# Editing a nanobody against the antirestriction protein ArdR

The target is the antirestriction protein ArdR from Pseudomonadota: MTQLIEALRATATRWRAGNQEHPGGVVLVWEGEVYGWKNELRDPESERPGTYAVDKAGVVFKAEGGDNYNGAKAWVAVDPDGR

The starting nanobody, numbered sequentially along its chain, is: QVQLQESGGGLVQAGGSLTLSCAVSGLTSSDYTVGWFRQAPGKEREFVAAIRLKSDDIYYTDSVKGRFTISRDNAKNTVFLQMNSLKPEDTAVYYCAAVQRKLFWRLREAEEYDYWGQGTQVTVSS

Predicted structure:
């Protein structure tokens, strides 16, 4: 869990450095690769269950619930301690 | 009736920049996604970037991330694709397209889009 969160934060930080036209918000990551950005954490139903979102402070959220037909049900904060 | 018109294509040296514009009219709501696709000779049309007009959610294909930026005019009539650090492999006809509200992973597929512009040629010379 800690290594995953650190990797997601590093990936998001690298993307933000190259994409300063999209400040703040959350960086969307699927299978370790950035594919998008939202100006705030919202609309989990537009994303696939299992997508990660990383905010500017480094807080990681996971799109949970739902299915690939309907999208996810919620963004859930990922506990860095793995609990 | 939704209509899309691209402009801004041209010839540019490798490493250069271009900004493409997509003028959008006839939208019936804010629920549309506008996407950029490109088609190189002998290849299928491929997804480049998309923006949801309601939320300004933004999506990119891997090969252009960090180099291309999608945005739109505050008046919401024009979507832009800023292309930096251009490479010869970016040479293609670029199209903008629109579709009413879809899940993102389906929006990478050209057949999901209902409305298309005429295309604008981008040529990157080495």
């Amino acid at each position: 869990m800690t290594q995953l969160i650190e990797a997601l934060r590093a990936t998001a930080t690298r993307w933000r450095a190259g994409n300063q036209e999209h400040p703040g918000g959350v960086v969307l990551v699927w299978e370790g690769e950035v594919y998008g950005w939202k100006n705030e954490l919202r609309d989990p139903e537009s994303e696939r269950p299992g997508t990660y979102a990383v905010d500017k402070a480094g807080v990681v959220f996971k799109a949970e619930g739902g299915d690939n037909y309907n999208g996810a049900k919620a963004w859930v904060a990922v506990d860095p301690d793995g609990r | 009736q939704v209509q899309l018109q691209e402009s801004g294509g041209g010839l540019v040296q490798a490493g250069g920049s271009l900004t493409l514009s997509c003028a959008v009219s006839g939208l019936t709501s804010s629920d549309y996604t506008v996407g950029w696709f490109r088609q190189a000779p002998g290849k299928e049309r491929e997804f480049v970037a998309a923006i949801r007009l309601k939320s300004d959610d933004i999506y990119y294909t891997d090969s252009v991330k960090g180099r291309f930026t999608i945005s739109r005019d505050n008046a919401k009539n024009t979507v832009f694709l800023q292309m930096n650090s251009l490479k010869p492999e970016d040479t293609a006809v670029y199209y903008c397209a629109a579709v009413q509200r879809k899940l993102f992973w389906r929006l990478r597929e050209a057949e999901e889009y209902d409305y298309w512009g005429q295309g604008t040629q981008v040529t990157v010379s080495s």

All structures and binding effects here are computed, not measured.

## 1. Would F104L be predicted to disrupt binding to the target?

Yes, predicted binding weakens. F104, in the binder's CDR3, rests against target Y35. Leucine instead touches target S46 and forms a backbone hydrogen bond with it, which apparently does not repay the lost aromatic contact. The parent sequence keeps F104.

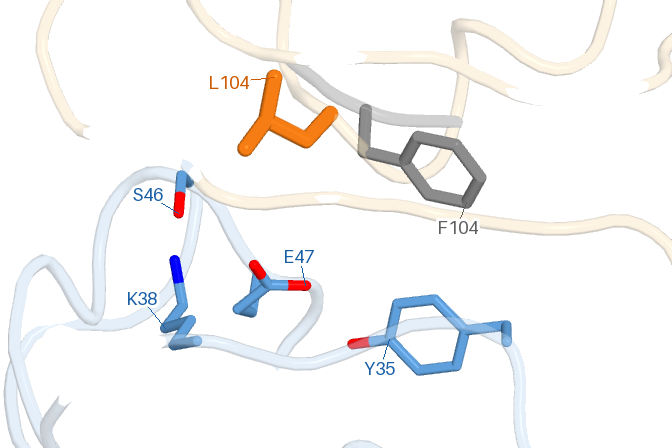
F104L near target Y35, S46 and E47, with the old side chain gray, the new one orange and target residues blue. Only one of the repeated predictions is pictured each time, with dashes for its possible hydrogen bonds; the text goes by what most predictions agree on, which may be fewer bonds.

## 2. Could W105E give the binder a tighter hold?

Yes, the modelled hold is tighter. In CDR3, W105 lies against target loop residues R48 and N68 and hydrogen-bonds to the N68 backbone. Glutamate trades these contacts for a salt bridge with R48, and that charge pairing may explain the gain. Binder I58 also picks up target W15. This mutant becomes the parent sequence.

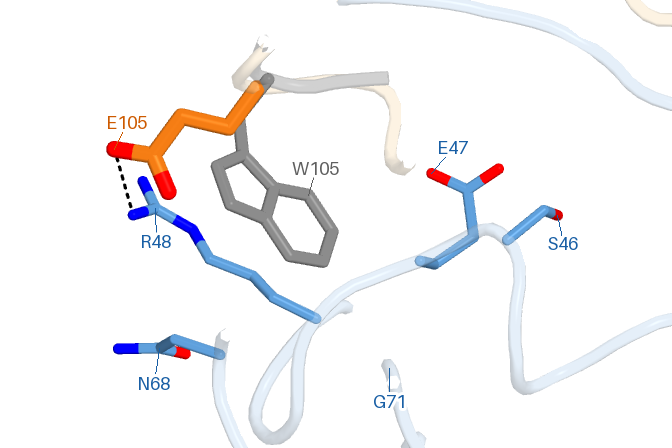
W105E beside target R48 and N68.

## 3. True or false: relative to the parent sequence, I58D would favor binding.

False; predicted binding falls sharply. I58, in CDR2, nestles against target W15, H22 and W37, while its backbone hydrogen-bonds to the strand at W37. With aspartate, the complex cannot be modelled reliably. Burying a charge among these rings is probably costly, and I58 stays.

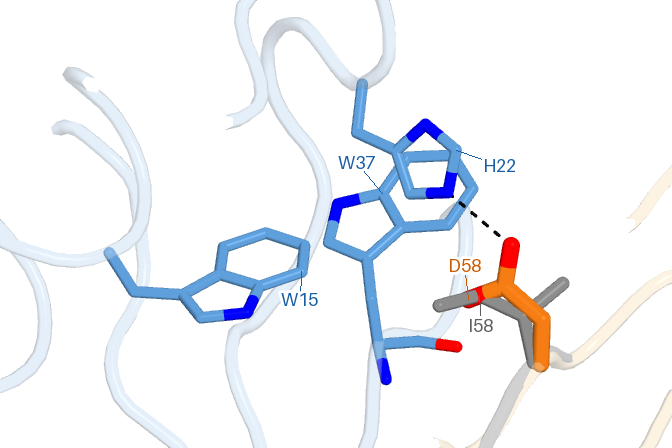
I58D with target W15, H22 and W37.

## 4. Would Y59H be considered an affinity-maturing edit?

No, it greatly erodes predicted affinity. The CDR2 tyrosine contacts target Y35 and E47 and hydrogen-bonds to the latter. Histidine yields no dependable binding arrangement, perhaps because its shorter side chain cannot serve both partners. The edit is dropped.

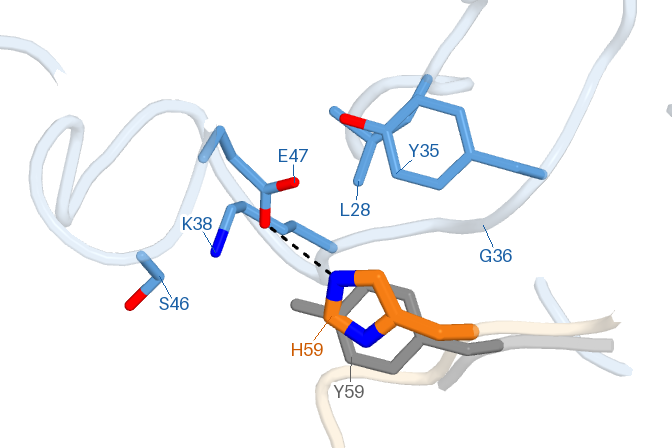
Y59H near target Y35 and E47.

## 5. Would I58T disrupt binding?

Yes, severely, according to the prediction. Threonine branches like isoleucine but brings a hydroxyl to the patch formed by target W15, H22 and W37, and the binder's placement becomes uncertain. Even uncharged polarity seems unwelcome here, so I58 remains.

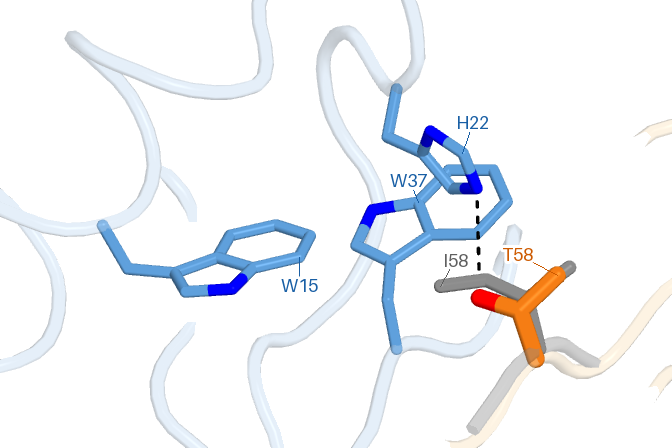
I58T among target W15, H22 and W37.

## 6. Could D56W and R106W together tighten the hold?

No, the computed hold is much looser. Binder D56 in CDR2 only grazes target W37 and N39, as R106 in CDR3 does target Y69. W56 gains contact and a backbone hydrogen bond with N39, and W106 leans on Y69, while binder I58 loses target W15. These contacts do not explain so large a drop, and neither edit can be singled out. Both are discarded.

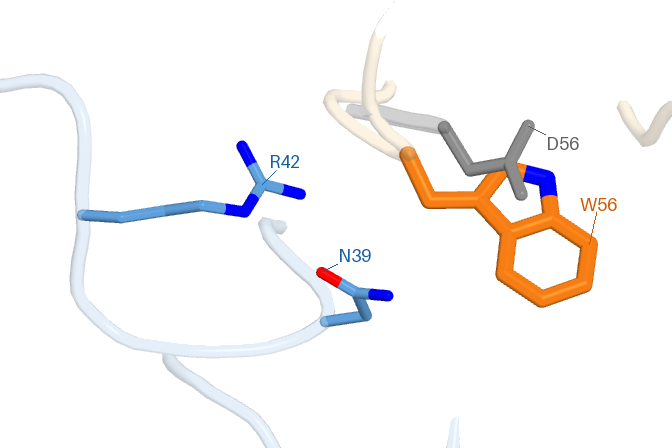
D56W beside target N39 and R42.

## 7. True or false: L103F with F104N would favor binding.

False; the pair is predicted to strongly disfavor it. In the parent sequence's CDR3, L103 fits against target S46, E47, N68 and G71, while F104 touches target Y35 and shares a backbone hydrogen bond with S46. The mutant has no convincing docked structure. Added bulk at 103, the altered side chain at 104, or both could be responsible, and neither is kept.

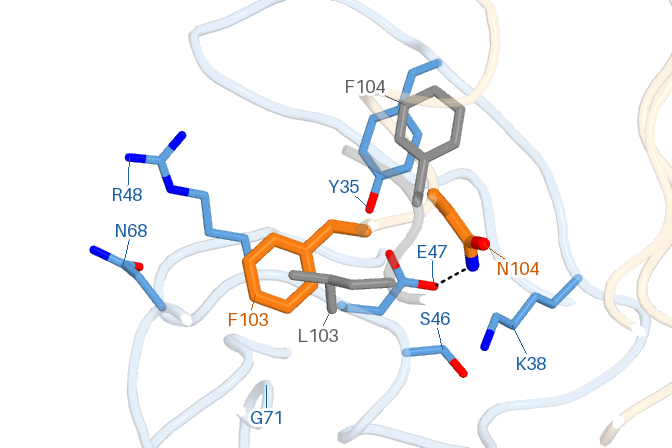
L103F and F104N near target Y35, S46, E47, N68 and G71.

## 8. Would I58V count as affinity maturation?

Yes, predicted affinity rises. Valine gives up target W15 but preserves the contacts with H22 and W37, including the backbone bond. The contacts alone do not show why this helps, though a smaller nonpolar group may fit more comfortably. Valine is nearly threonine's shape, which suggests that polarity was the trouble with I58T. V58 joins E105 in the parent sequence.

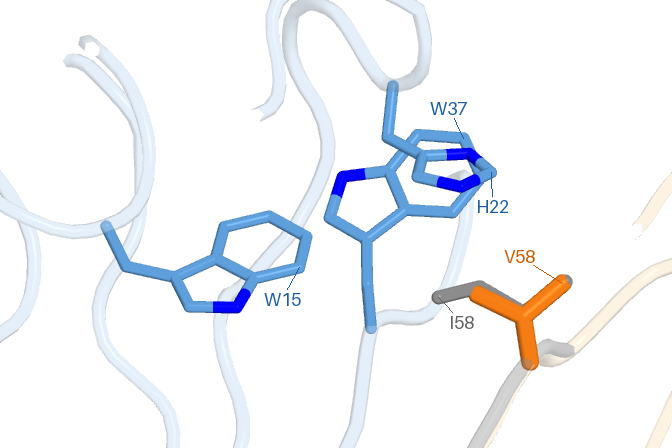
I58V against target W15, H22 and W37.

## 9. Would Y59T disrupt binding?

Yes, modelled binding suffers badly, and no trustworthy complex emerges. Threonine offers a hydroxyl, but it probably lacks the length to reach target E47 and has no ring to lay against target Y35. Y59 is retained.

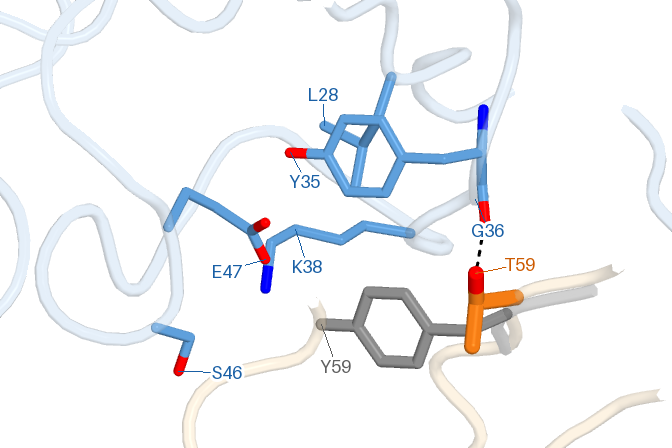
Y59T near target Y35 and E47.

## 10. Could R52K give a tighter hold?

No, a far looser one is predicted. R52, in CDR2, hydrogen-bonds to the backbone of target S46. Lysine keeps the positive charge and still bonds to S46, though the bond is no longer to its backbone. So modest a shift does not readily account for the loss. The parent sequence keeps arginine.

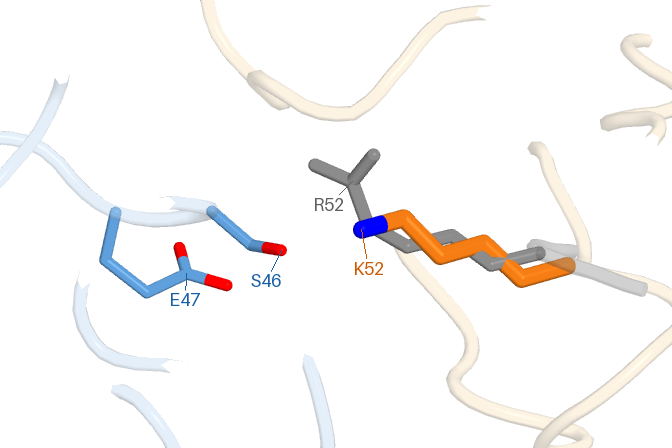
R52K beside target S46 and E47.

## 11. True or false: K102P would favor binding.

False; computed binding is much weaker. Neither lysine nor proline at this CDR3 position makes lasting contact with the target, but neighboring binder L103 loses target G71. Proline restricts the backbone and may reshape the loop. K102 stays.

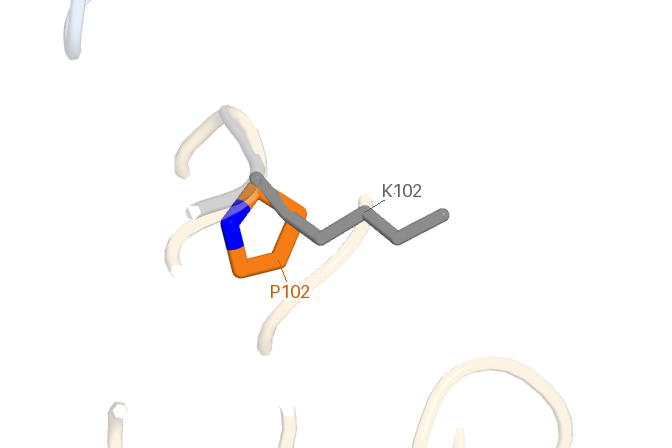
K102P, with no target residue close enough to draw.

## 12. Would Y59R be an affinity-maturing edit?

No, expected affinity drops steeply. Arginine could in principle pair with target E47, yet the binder finds no well-defined position. Taken with histidine and threonine, this suggests a need for tyrosine's particular combination of a ring on target Y35 and a hydroxyl at E47. The edit is set aside.

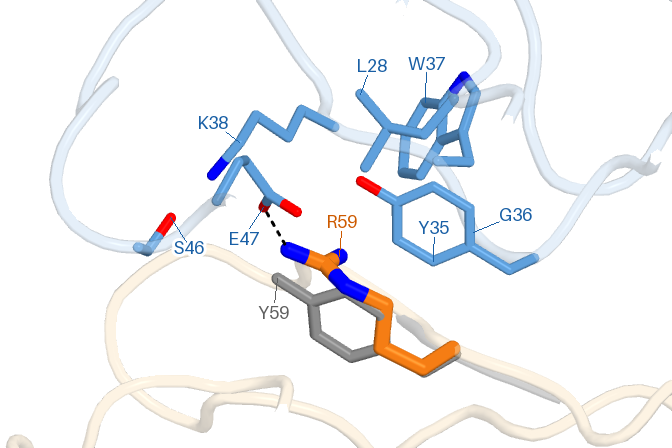
Y59R near target Y35, K38 and E47.

## 13. Would D57P disrupt binding?

Yes, the predicted disruption is severe. D57, in CDR2, forms salt bridges with target K38 and R42, despite lying near acidic D43 and E47. With proline, the modelled complex is unreliable. The edit removes the charge and constrains the backbone beside binder V58, and either could matter. D57 remains.

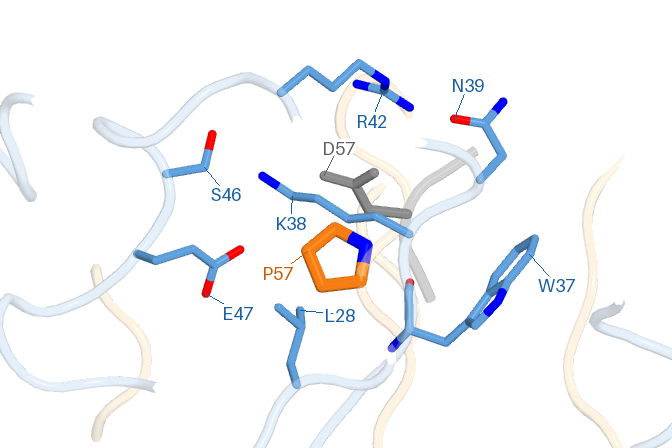
D57P near target K38, R42 and E47.

## 14. Could L103P tighten the hold?

No, the modelled hold loosens greatly. L103 touches target S46, E47, N68, Y69 and G71, whereas proline reaches only N70. Binder F104 gains a backbone bond to S46 and binder R106 settles on Y69, but these apparently cannot replace leucine's broad nonpolar contact. L103 is kept.

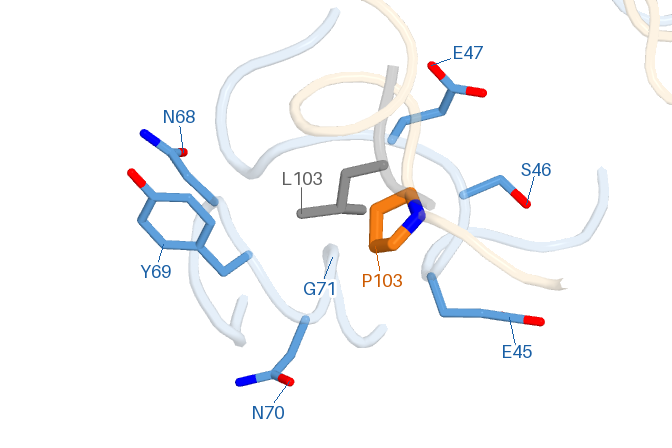
L103P among target S46, E47 and N68 through G71.

## 15. True or false: K102P with E105W would favor binding.

False; predicted binding is far poorer. P102 again has no stable target partner. W105 touches target R48 and regains the N68 backbone bond, but the salt bridge goes, and binder L103 loses target S46, E47 and G71. K102P was very damaging alone, so this says little about tryptophan. Neither edit is adopted.

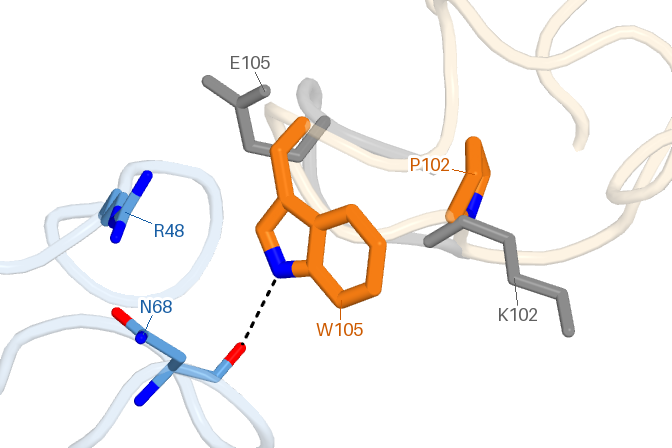
K102P and E105W, with target R48 and N68.

## 16. Would F104S with E105W mature affinity?

Yes, computed affinity improves. Serine leaves target Y35 but makes two hydrogen bonds to the backbone of target S46 and another to E47. W105 exchanges the salt bridge for a broad contact with E47, R48 and N68. Elsewhere, binder R52 loses its S46 bond, and binder Y59 and L103 no longer press against E47.

A small polar residue may let CDR3 settle against this stretch of the target, but serine is never tried alone, so the credit belongs to the pair. Both edits enter the parent sequence.

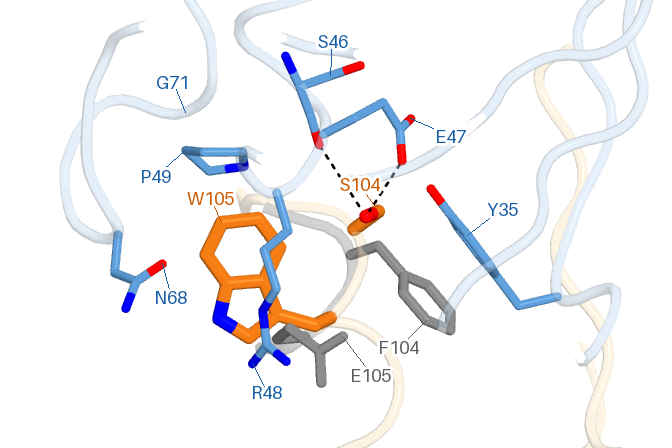
F104S and E105W near target S46, E47, R48 and N68.

## 17. Would R108I disrupt binding?

No, predicted binding looks essentially undisturbed. R108, in CDR3, only brushes target Y35, and isoleucine makes no consistent contact. The position seems peripheral, and with nothing gained, R108 stays.

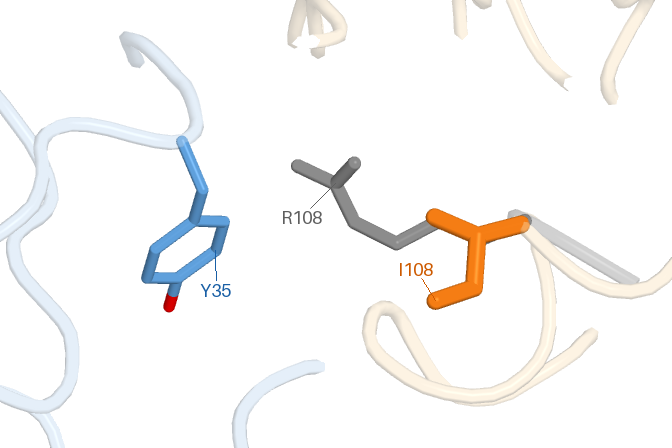
R108I near target Y35.

## 18. Could S104Q give a tighter hold?

No, the predicted hold is much looser. Glutamine keeps the backbone-to-backbone bond with target S46 and touches target Y35 and E47, while binder R52 regains its S46 bond. However, serine's side-chain hydrogen bonds to S46 and E47 disappear. A short hydroxyl seems to suit this spot better than a long amide, so S104 remains.

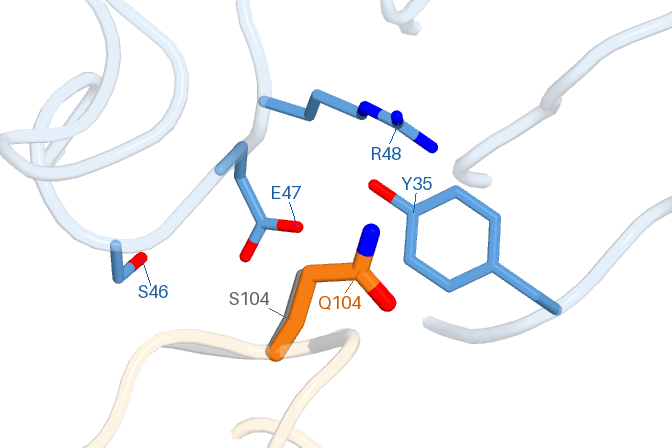
S104Q near target Y35, S46 and E47.

## 19. True or false: D57Q would favor binding.

False; modelled binding declines sharply. Glutamine still touches target K38 and hydrogen-bonds to K38 and D43, but both salt bridges, to K38 and R42, vanish. Those charge pairs appear to outweigh any repulsion from the target's nearby acids. D57 is kept.

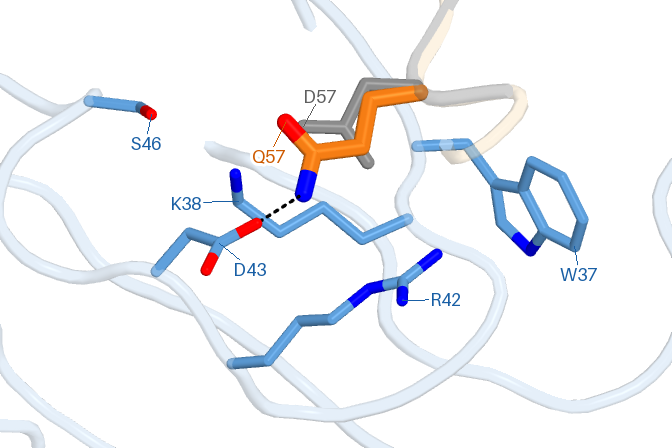
D57Q beside target K38, R42 and D43.

## What this target wants from a binder

The best design is mutant 16, which carries I58V and F104S, with position 105 back to its original tryptophan. It is predicted to bind far better than the starting nanobody, and its interface is modelled with confidence.

Its sequence is: QVQLQESGGGLVQAGGSLTLSCAVSGLTSSDYTVGWFRQAPGKEREFVAAIRLKSDDVYYTDSVKGRFTISRDNAKNTVFLQMNSLKPEDTAVYYCAAVQRKLSWRLREAEEYDYWGQGTQVTVSS

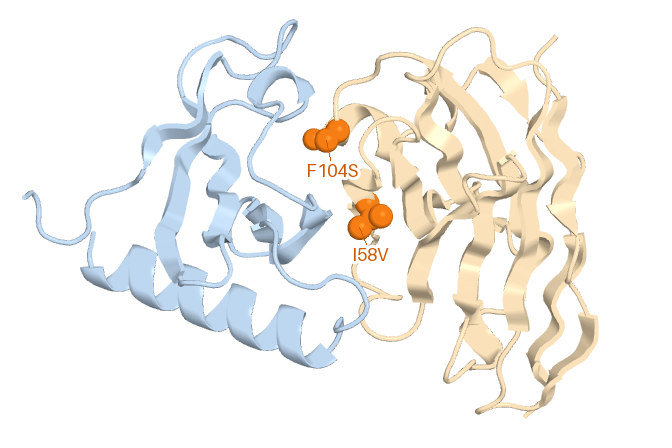
The final complex, with the target pale blue, the binder pale orange and side chains that differ from the start as orange spheres.

In CDR2, the predictions favor a negative charge at 57 facing target K38 and R42, a compact nonpolar valine at 58 against target H22 and W37, and tyrosine at 59 spanning target Y35 and E47. Binder V58 and framework Y60 hydrogen-bond through their backbones to the target strand at W37 and Y35. Y60 also contacts target W15 and H22, and framework K65 pairs with target E33, though neither is tested by an edit.

In CDR3, they favor leucine at 103 against target S46 and Y69, and serine at 104 bonding to S46 and E47. Alongside that serine, tryptophan at 105 covers target E47, R48 and N68. With phenylalanine at 104, glutamate is preferred at 105, so these neighbors are best judged together.

The predictions disfavor polar residues at 58, all tested replacements for D57 and Y59, lysine at 52, glutamine at 104, proline at 102 or 103, and the paired tryptophans at 56 and 106. New contacts alone do not guarantee better predicted binding, and a residue with no steady target contact can still matter.